Mutating a nanobody against a cyanobacterial zinc finger protein

The target was a YgiT-type zinc finger protein from Cyanobacteriota, possibly just one domain of it: MKIVWEQSIYVGNAPVFCSICGCQSYPVRNQNNQLLLAVIYNKQGVALGEACRDCVASGSVGIRSRLEERIQSLQAKIAELQTLAETEIQTPSLEQEFQAYRRDTV

The starting binder was a nanobody of 117 residues: QLQLVESGGGLVQAGGSLRLSCTASGSAYNMGWFRQGPGKEREFVAVIMWSGGSTYYVDSVKGRFTISRDNAKNTLYLQMNSLKSEDTAVYYCAANLSNLSSHFQYWGKGTRVTVSS

Backbone model:
Amino acid sequence: MKIVWEQSIYVGNAPVFCSICGCQSYPVRNQNNQLLLAVIYNKQGVALGEACRDCVASGSVGIRSRLEERIQSLQAKIAELQTLAETEIQTPSLEQEFQAYRRDTV
Amino acid sequence: QLQLVESGGGLVQAGGSLRLSCTASGSAYNMGWFRQGPGKEREFVAVIMWSGGSTYYVDSVKGRFTISRDNAKNTLYLQMNSLKSEDTAVYYCAANLSNLSSHFQYWGKGTRVTVSS
Repeated sequence: MKIVWEQSIYVGNAPVFCSICGCQSYPVRNQNNQLLLAVIYNKQGVALGEACRDCVASGSVGIRSRLEERIQSLQAKIAELQTLAETEIQTPSLEQEFQAYRRDTV
Repeated sequence: QLQLVESGGGLVQAGGSLRLSCTASGSAYNMGWFRQGPGKEREFVAVIMWSGGSTYYVDSVKGRFTISRDNAKNTLYLQMNSLKSEDTAVYYCAANLSNLSSHFQYWGKGTRVTVSS
């Protein structure tokens, strides 16, 4: 992968998440008051994600370590979701939904 | 290499309407419209997401502009109603090839919109 600081037109309140650690990535301002965002490119030059400032600062060794940790975390989450998908799914009744709503307004 | 070609720009009276089109040379994920007014930096106008068709607009165009796309034709649209003189700009089509990035990597050459009072 190649990570490059790109000039970014930040799109309002839409969050940008770091592909490496999963935390929010924020554009930074350079000396020329330009908004920059670190973009991750694959070998084909396609933008596949963004990196937060802390992950960029950790260097290649740090980025690799953080990616390995995130992969393990996501694999665990996939296993949890697979278990949930295999279980019986019970949804609340419409009446229970209204009771919960009325409780919030009282 | 994704190529983007805008069309539909022109001269229009204030209060009028225009529809911009952008044809992509292949499939794109997220697509959007940006504009650059005289002496101004390029600014976000609208974006439409591939999945679910979610749309986002800059506040100054909400209720007046509508972004849409036809994925079968690889074409992006911007319906511009109730045009104002401050809408005068070169309008650029932008796209990315991945739903994993918010960075628009591909840009058209732009189409000029002039709103006269």

The site on the target combined strand residues (E6, Q7, L37, V39, Y41 and L48 to E50) with loop residues (S8 to V11, N13 to V16 and G45 to A47). Numbering runs sequentially along each chain and follows no antibody scheme. All structures and effects on binding were computed rather than measured. Each variant was made from the running best, initially the starting nanobody.

The first variant was S102T in CDR3, the binder's third hypervariable loop. The starting nanobody could not be placed reliably on the target, so none of its residues had known partners. The predicted affinity conferred by S102T roughly equaled that of the running best. The extra methyl group left the placement uncertain and was not kept.

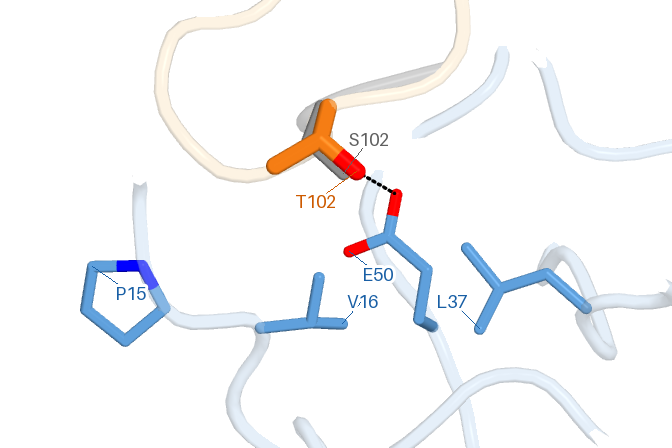
S102T near target P15, V16 and E50, with the old side chain gray, the new one orange and target residues blue. Each close-up shows one of several predicted models, with close polar atoms joined by dashes; the text follows the consensus of the predictions, so the two can differ.

L97M+S102L+H103V swapped one nonpolar CDR3 residue for another and made two polar ones greasy. Binding was expected to decrease relative to the running best. No dependable binding geometry emerged to explain why.

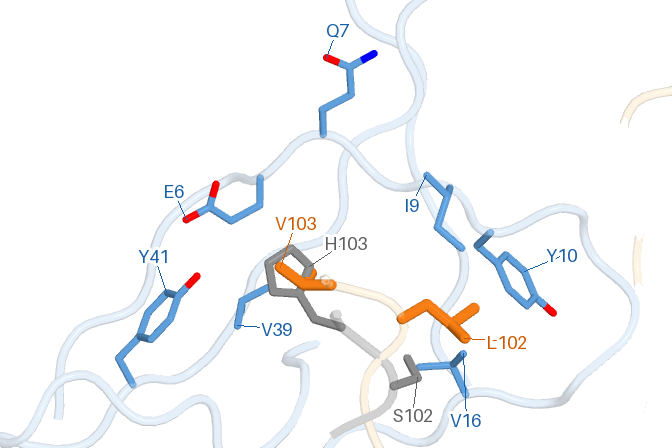
S102L and H103V with target E6, I9, V39 and Y41.

L97F+H103K+Q105L gave the loop a phenyl ring, a positive charge and a leucine in place of an amide. It appeared to impair modelled binding. The placement stayed unresolved, and no single mutation could be blamed.

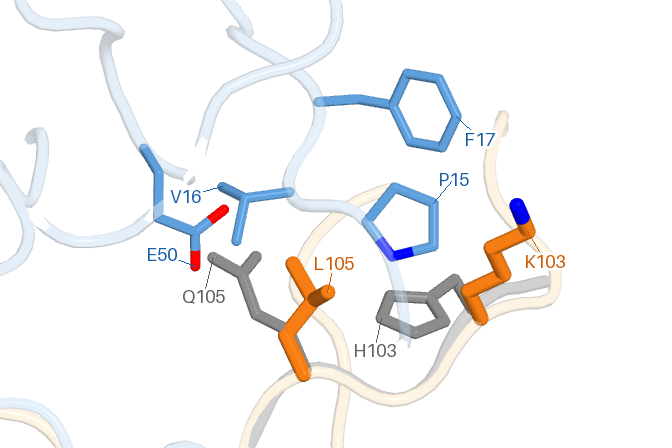
H103K and Q105L with target P15, F17 and E50, the old binder overlaid on the new pose.

S101K+H103L+Q105V put a lysine at 101 and aliphatic side chains farther along. This variant was predicted to bind less favorably than the running best, again without trustworthy contacts to interpret.

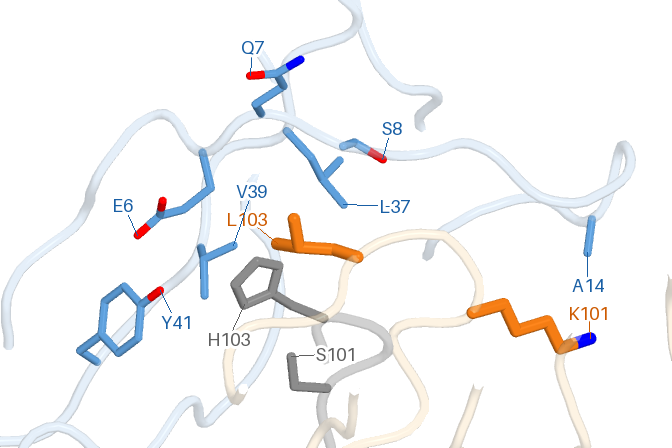
S101K and H103L with target E6, A14, V39 and Y41.

L100M+S101Y+H103K, which introduced a flexible thioether, a phenol and a charge, was set against the running best, and its computed binding was about the same. It found no settled position either and was dropped.

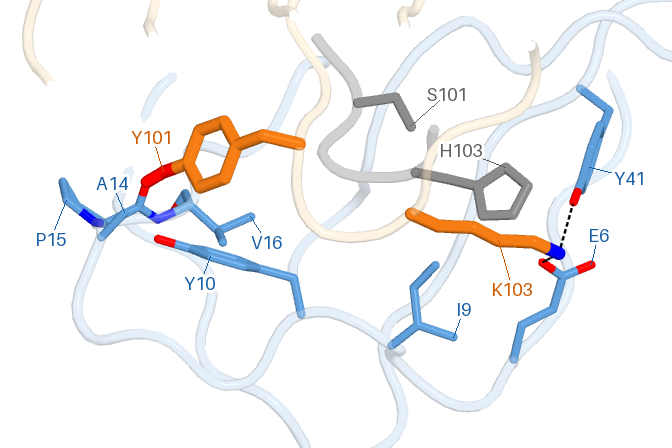
S101Y and H103K with target E6, P15 and Y41, the old binder overlaid on the new pose.

L97F came next on its own, exchanging a branched side chain for a ring. Its predicted affinity trailed that of the running best. Leucine seemed to suit this position better, though no reliable structure showed why.

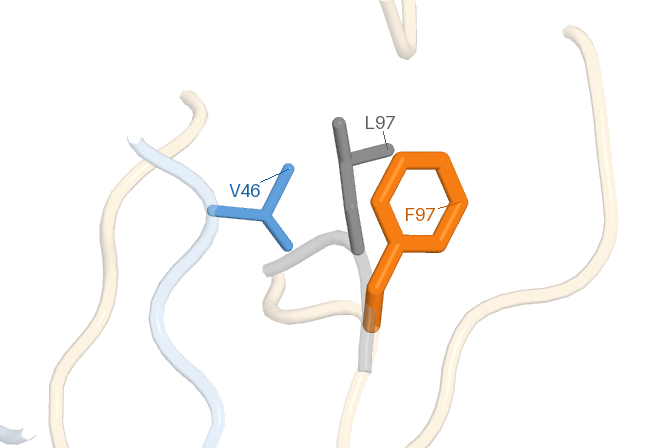
L97F with target V46.

L97Y+H103P paired another aromatic at 97 with a proline, which restricts the backbone and has no amide hydrogen to donate. Binding was expected to fall. With the complex still ill defined, either mutation could have been responsible.

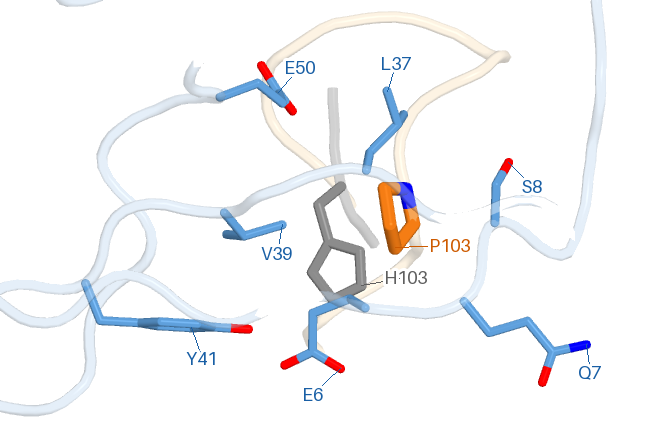
H103P with target E6, V39, Y41 and E50.

H103V alone replaced the imidazole ring with a short, branched hydrocarbon. It appeared to weaken modelled binding. Contacts offered no explanation, but the result suggested that greasiness alone was not what position 103 needed.

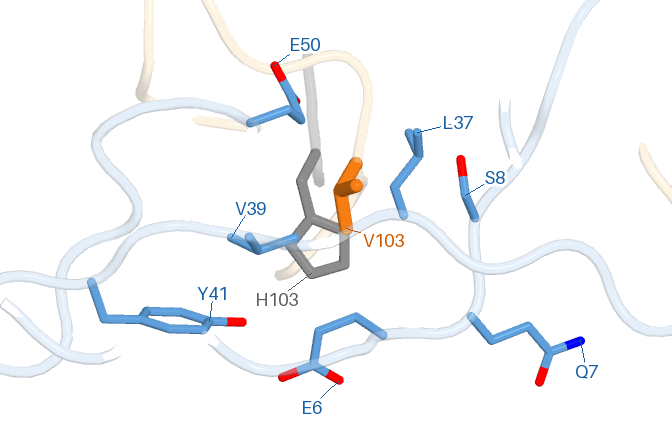
H103V with target E6, L37, V39 and Y41.

V47P+S98D+S102N placed a proline just ahead of the binder's CDR2 and exchanged two CDR3 serines for larger polar residues. Its computed binding to the target was less favorable than that of the running best. Proline may have disturbed the nanobody's own strand, but that remained a guess, and the binder's position was still uncertain.

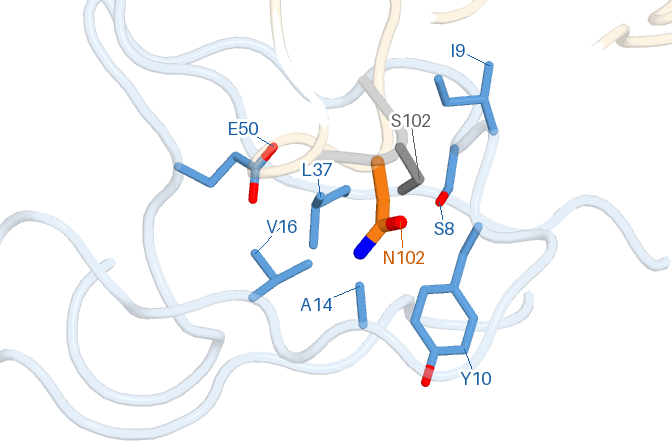
S102N with target S8, I9, V16 and E50, the old binder overlaid on the new pose.

S101T+S102H changed two adjacent serines, still without assigned partners. Set against the running best, its predicted binding was far superior, and it became the new running best. The nanobody now had a well-defined position. Its T101 hydrogen-bonded to the backbone of target P15 and, through both side chain and backbone, to target E50. Its H102 hydrogen-bonded to the target backbone at I9 and A14, rested against V11, V16 and L37, and bonded to E50 through its own backbone.

Nearby, binder L100 lay along target A47 to E50. The new hydrogen bonds plausibly fixed CDR3 between the target's loop and strand, though neither mutation was tested alone.

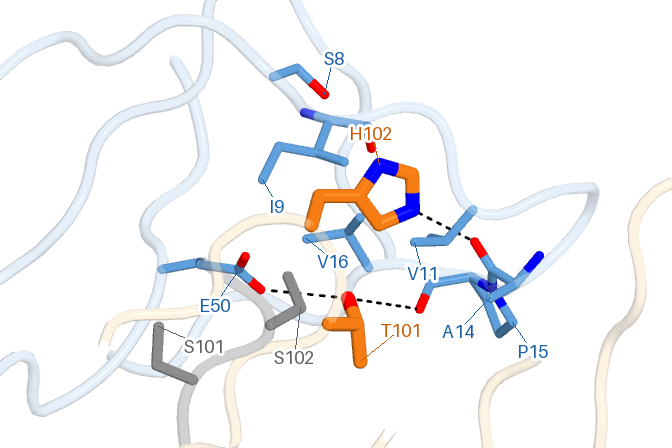
S101T and S102H with target I9, A14, P15, V16 and E50.

S98W+L100K+H103K altered three residues of that interface. Binder S98 had touched target L48, and L100 had covered A47 to E50, while H103 had leaned on E6 and V39 and made a backbone hydrogen bond to E50. The predicted affinity trailed that of the running best by a wide margin. The defined placement was lost, perhaps because the lysines brought charge into close-packed positions where shedding water is costly.

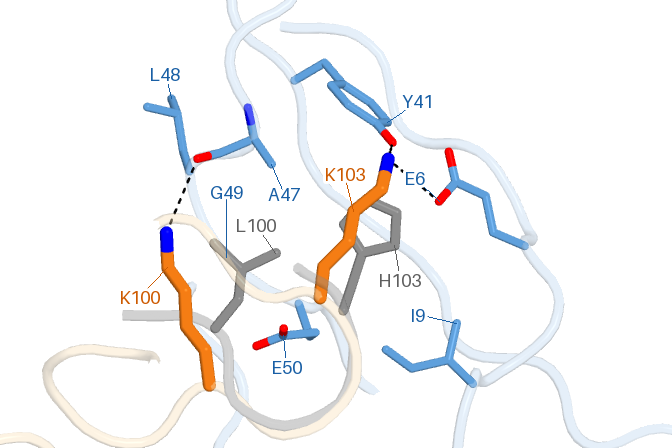
L100K and H103K with target E6, Y41, L48 and E50.

S98F changed only the serine beside target L48. Binding was expected to increase, and the mutation was carried forward. F98 contacted target V46 as well as L48, probably giving these hydrophobic residues a better neighbor than a hydroxyl. Binder H102 also changed partners, losing its backbone-to-backbone bond with target I9 while gaining a backbone hydrogen bond to S8 and contact with P27.

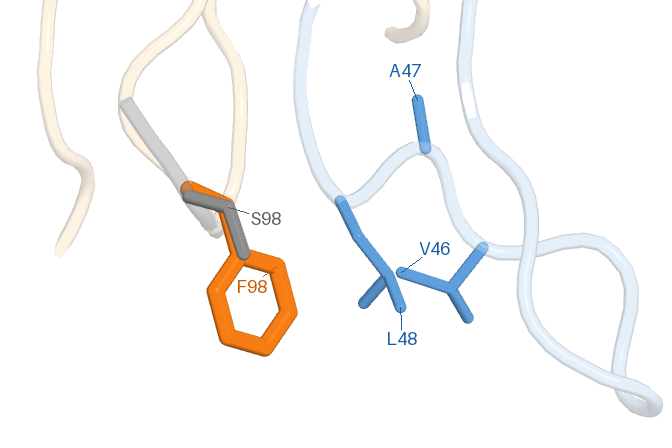
S98F with target V46, A47 and L48.

W50G+H102G+H103Y removed two side chains and enlarged a third. Binder W50, in CDR2, had made no consistent target contact. H102 had touched target V11, V16 and P27 and hydrogen-bonded to S8, A14 and E50, while H103 had touched E6 and V39 and bonded to Y41 and E50. The combination appeared to improve modelled binding and became the running best.

G102 kept the backbone hydrogen bonds to target S8 and E50, so the histidine side chain seemed dispensable in this setting. Y103 retained the partners of H103, G50 had no lasting contact, and binder L97 gained a contact with target V46. Glycine may have let the loop relax, or tyrosine may have covered target V39 better, but the contacts did not single out a cause.

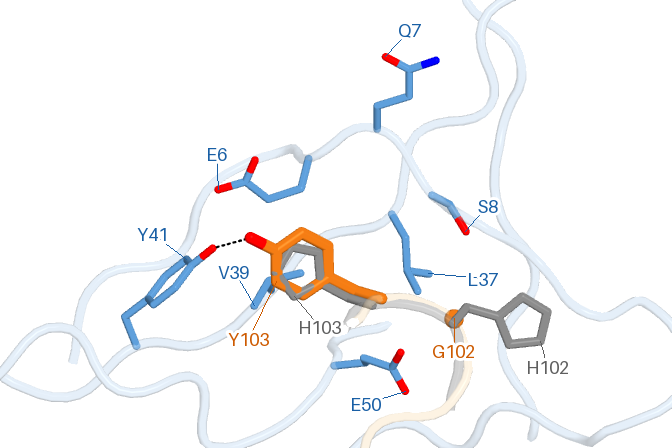
H102G and H103Y with target E6, S8, V39, Y41 and E50.

L100K, now alone, replaced the leucine lying across target A47, L48, G49 and E50. The variant was predicted to bind much less favorably than the running best. The binder no longer settled reliably on the site, despite the possibility of a salt bridge with target E50. This largely nonpolar stretch probably needed a hydrophobic partner, which could also account for the earlier result with L100K.

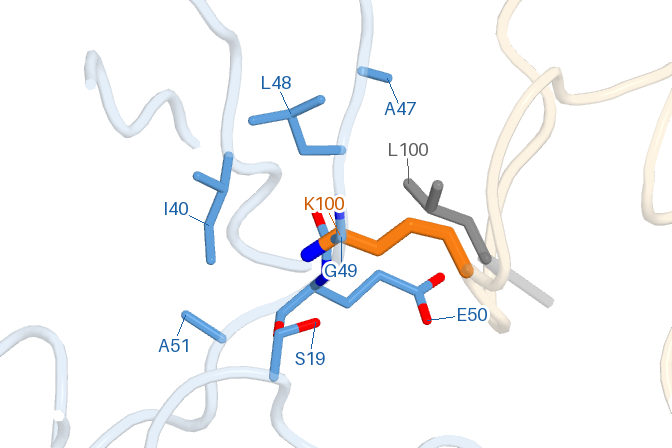
L100K with target A47 to E50, the variant overlaid on the earlier design's pose.

T101E+Q105M changed two hydrogen-bonding residues. Binder T101 had bonded to target E50 and the backbone of P15, and Q105 had bonded to the backbone of G45 and A47 while touching V46 and A47. Against the running best, computed binding was far inferior, and the placement became uncertain. Glutamate may have been repelled by target E50, and methionine cannot reproduce an amide's hydrogen bonds, but the two effects were not separated.

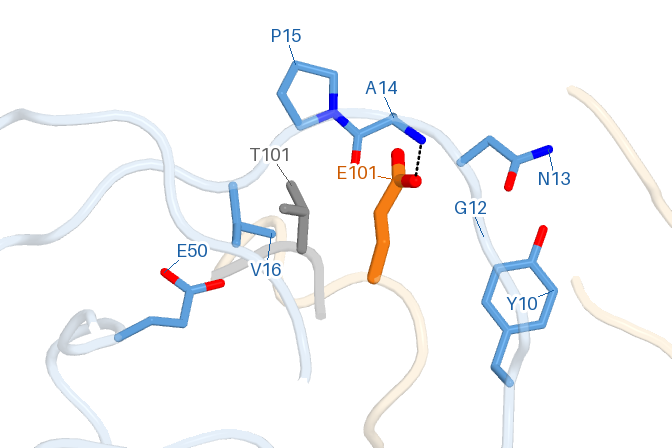
T101E with target A14, P15, V16 and E50.

F98A trimmed the ring that sat against target V46 and L48 down to a methyl group. Its predicted affinity about equaled that of the running best, which kept F98. A98 touched only L48, suggesting that the earlier gain owed more to replacing a polar serine than to reaching V46.

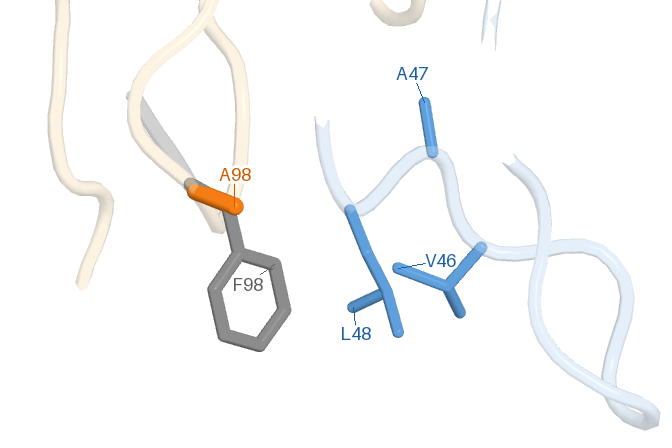
F98A with target V46, A47 and L48.

L100K+G102K put lysines in place of the leucine on target A47 to E50 and the glycine bonded to target S8 and E50. Binding was expected to drop sharply, and no dependable complex remained. Since L100K had done as much alone, this revealed little about lysine at 102.

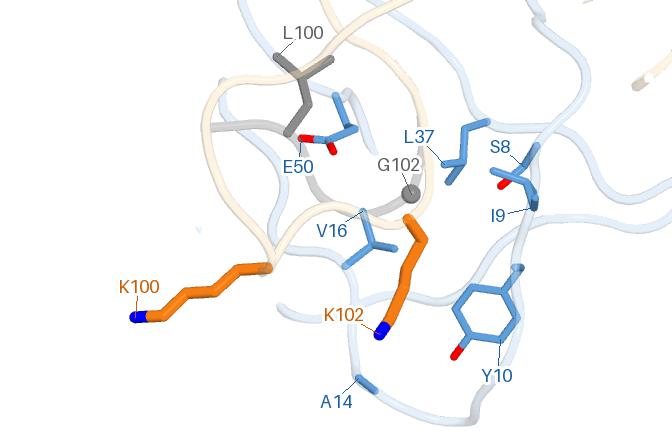
L100K and G102K with target S8, I9, V16 and E50.

F98M offered a flexible nonpolar chain in place of the ring on target V46 and L48. It appeared to have essentially no effect on predicted binding, so F98 stayed. Like alanine, methionine contacted only L48, supporting the idea that nonpolar character mattered more here than size.

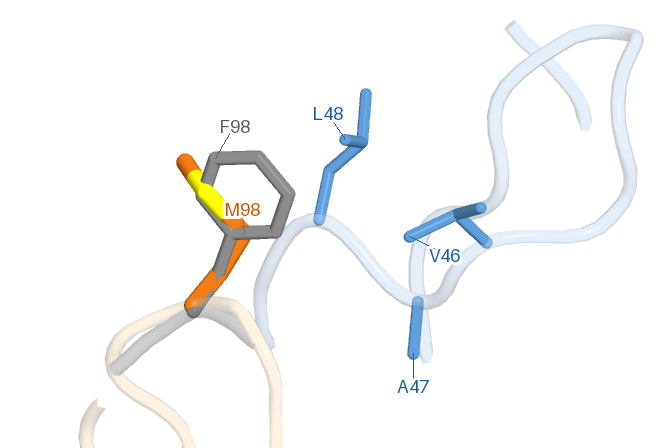
F98M with target V46, A47 and L48.

F98Y+L100H added a hydroxyl to the ring beside target V46 and L48 and replaced the leucine along A47 to E50 with a polar ring. This variant was predicted to bind far less favorably than the running best, and it lost its defined position. Given the tolerance at 98 and the sensitivity at 100, histidine was the likelier cause, although it was not tested alone.

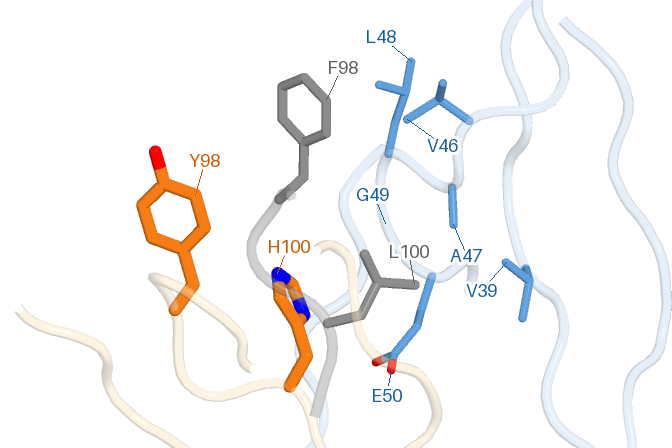
F98Y and L100H with target V46, A47, L48 and E50.

The best design overall was W50G+S98F+S101T+S102G+H103Y, with a confidently modelled interface and far better predicted binding than the start: QLQLVESGGGLVQAGGSLRLSCTASGSAYNMGWFRQGPGKEREFVAVIMGSGGSTYYVDSVKGRFTISRDNAKNTLYLQMNSLKSEDTAVYYCAANLFNLTGYFQYWGKGTRVTVSS

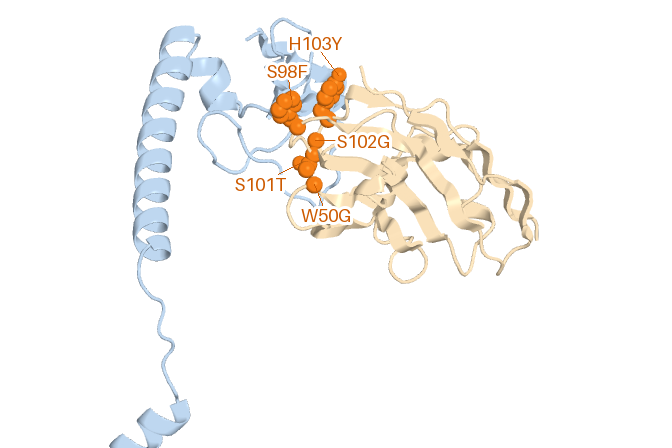
The final complex, with the target pale blue, the binder pale orange and side chains that differ from the start shown as orange spheres.

For this target, the predictions favored a CDR3 that combined hydrophobic cover with hydrogen bonds involving backbone atoms. Binder L97, F98 and L100 covered target V46 to E50. Leucine was preferred at 100, whereas phenylalanine, methionine and alanine served about equally at 98. The binder's backbone at 101 to 103 gathered around target E50, with threonine at 101 also bonding to P15, glycine sufficing at 102, and a hydrogen-bonding ring at 103 meeting E6, V39 and Y41. The amide of binder Q105 suited the target backbone at G45 and A47. Outside the loop, binder F34 and W107 met target I9, and binder Y56 met target N13 to P15, though these positions were never varied.

The predictions argued most clearly against lysine at 100. With less certainty, because the mutations came in pairs, they also disfavored histidine there, and an acid at 101 combined with loss of the amide at 105. In the starting nanobody, phenylalanine at 97 and valine at 103 were each predicted to weaken binding.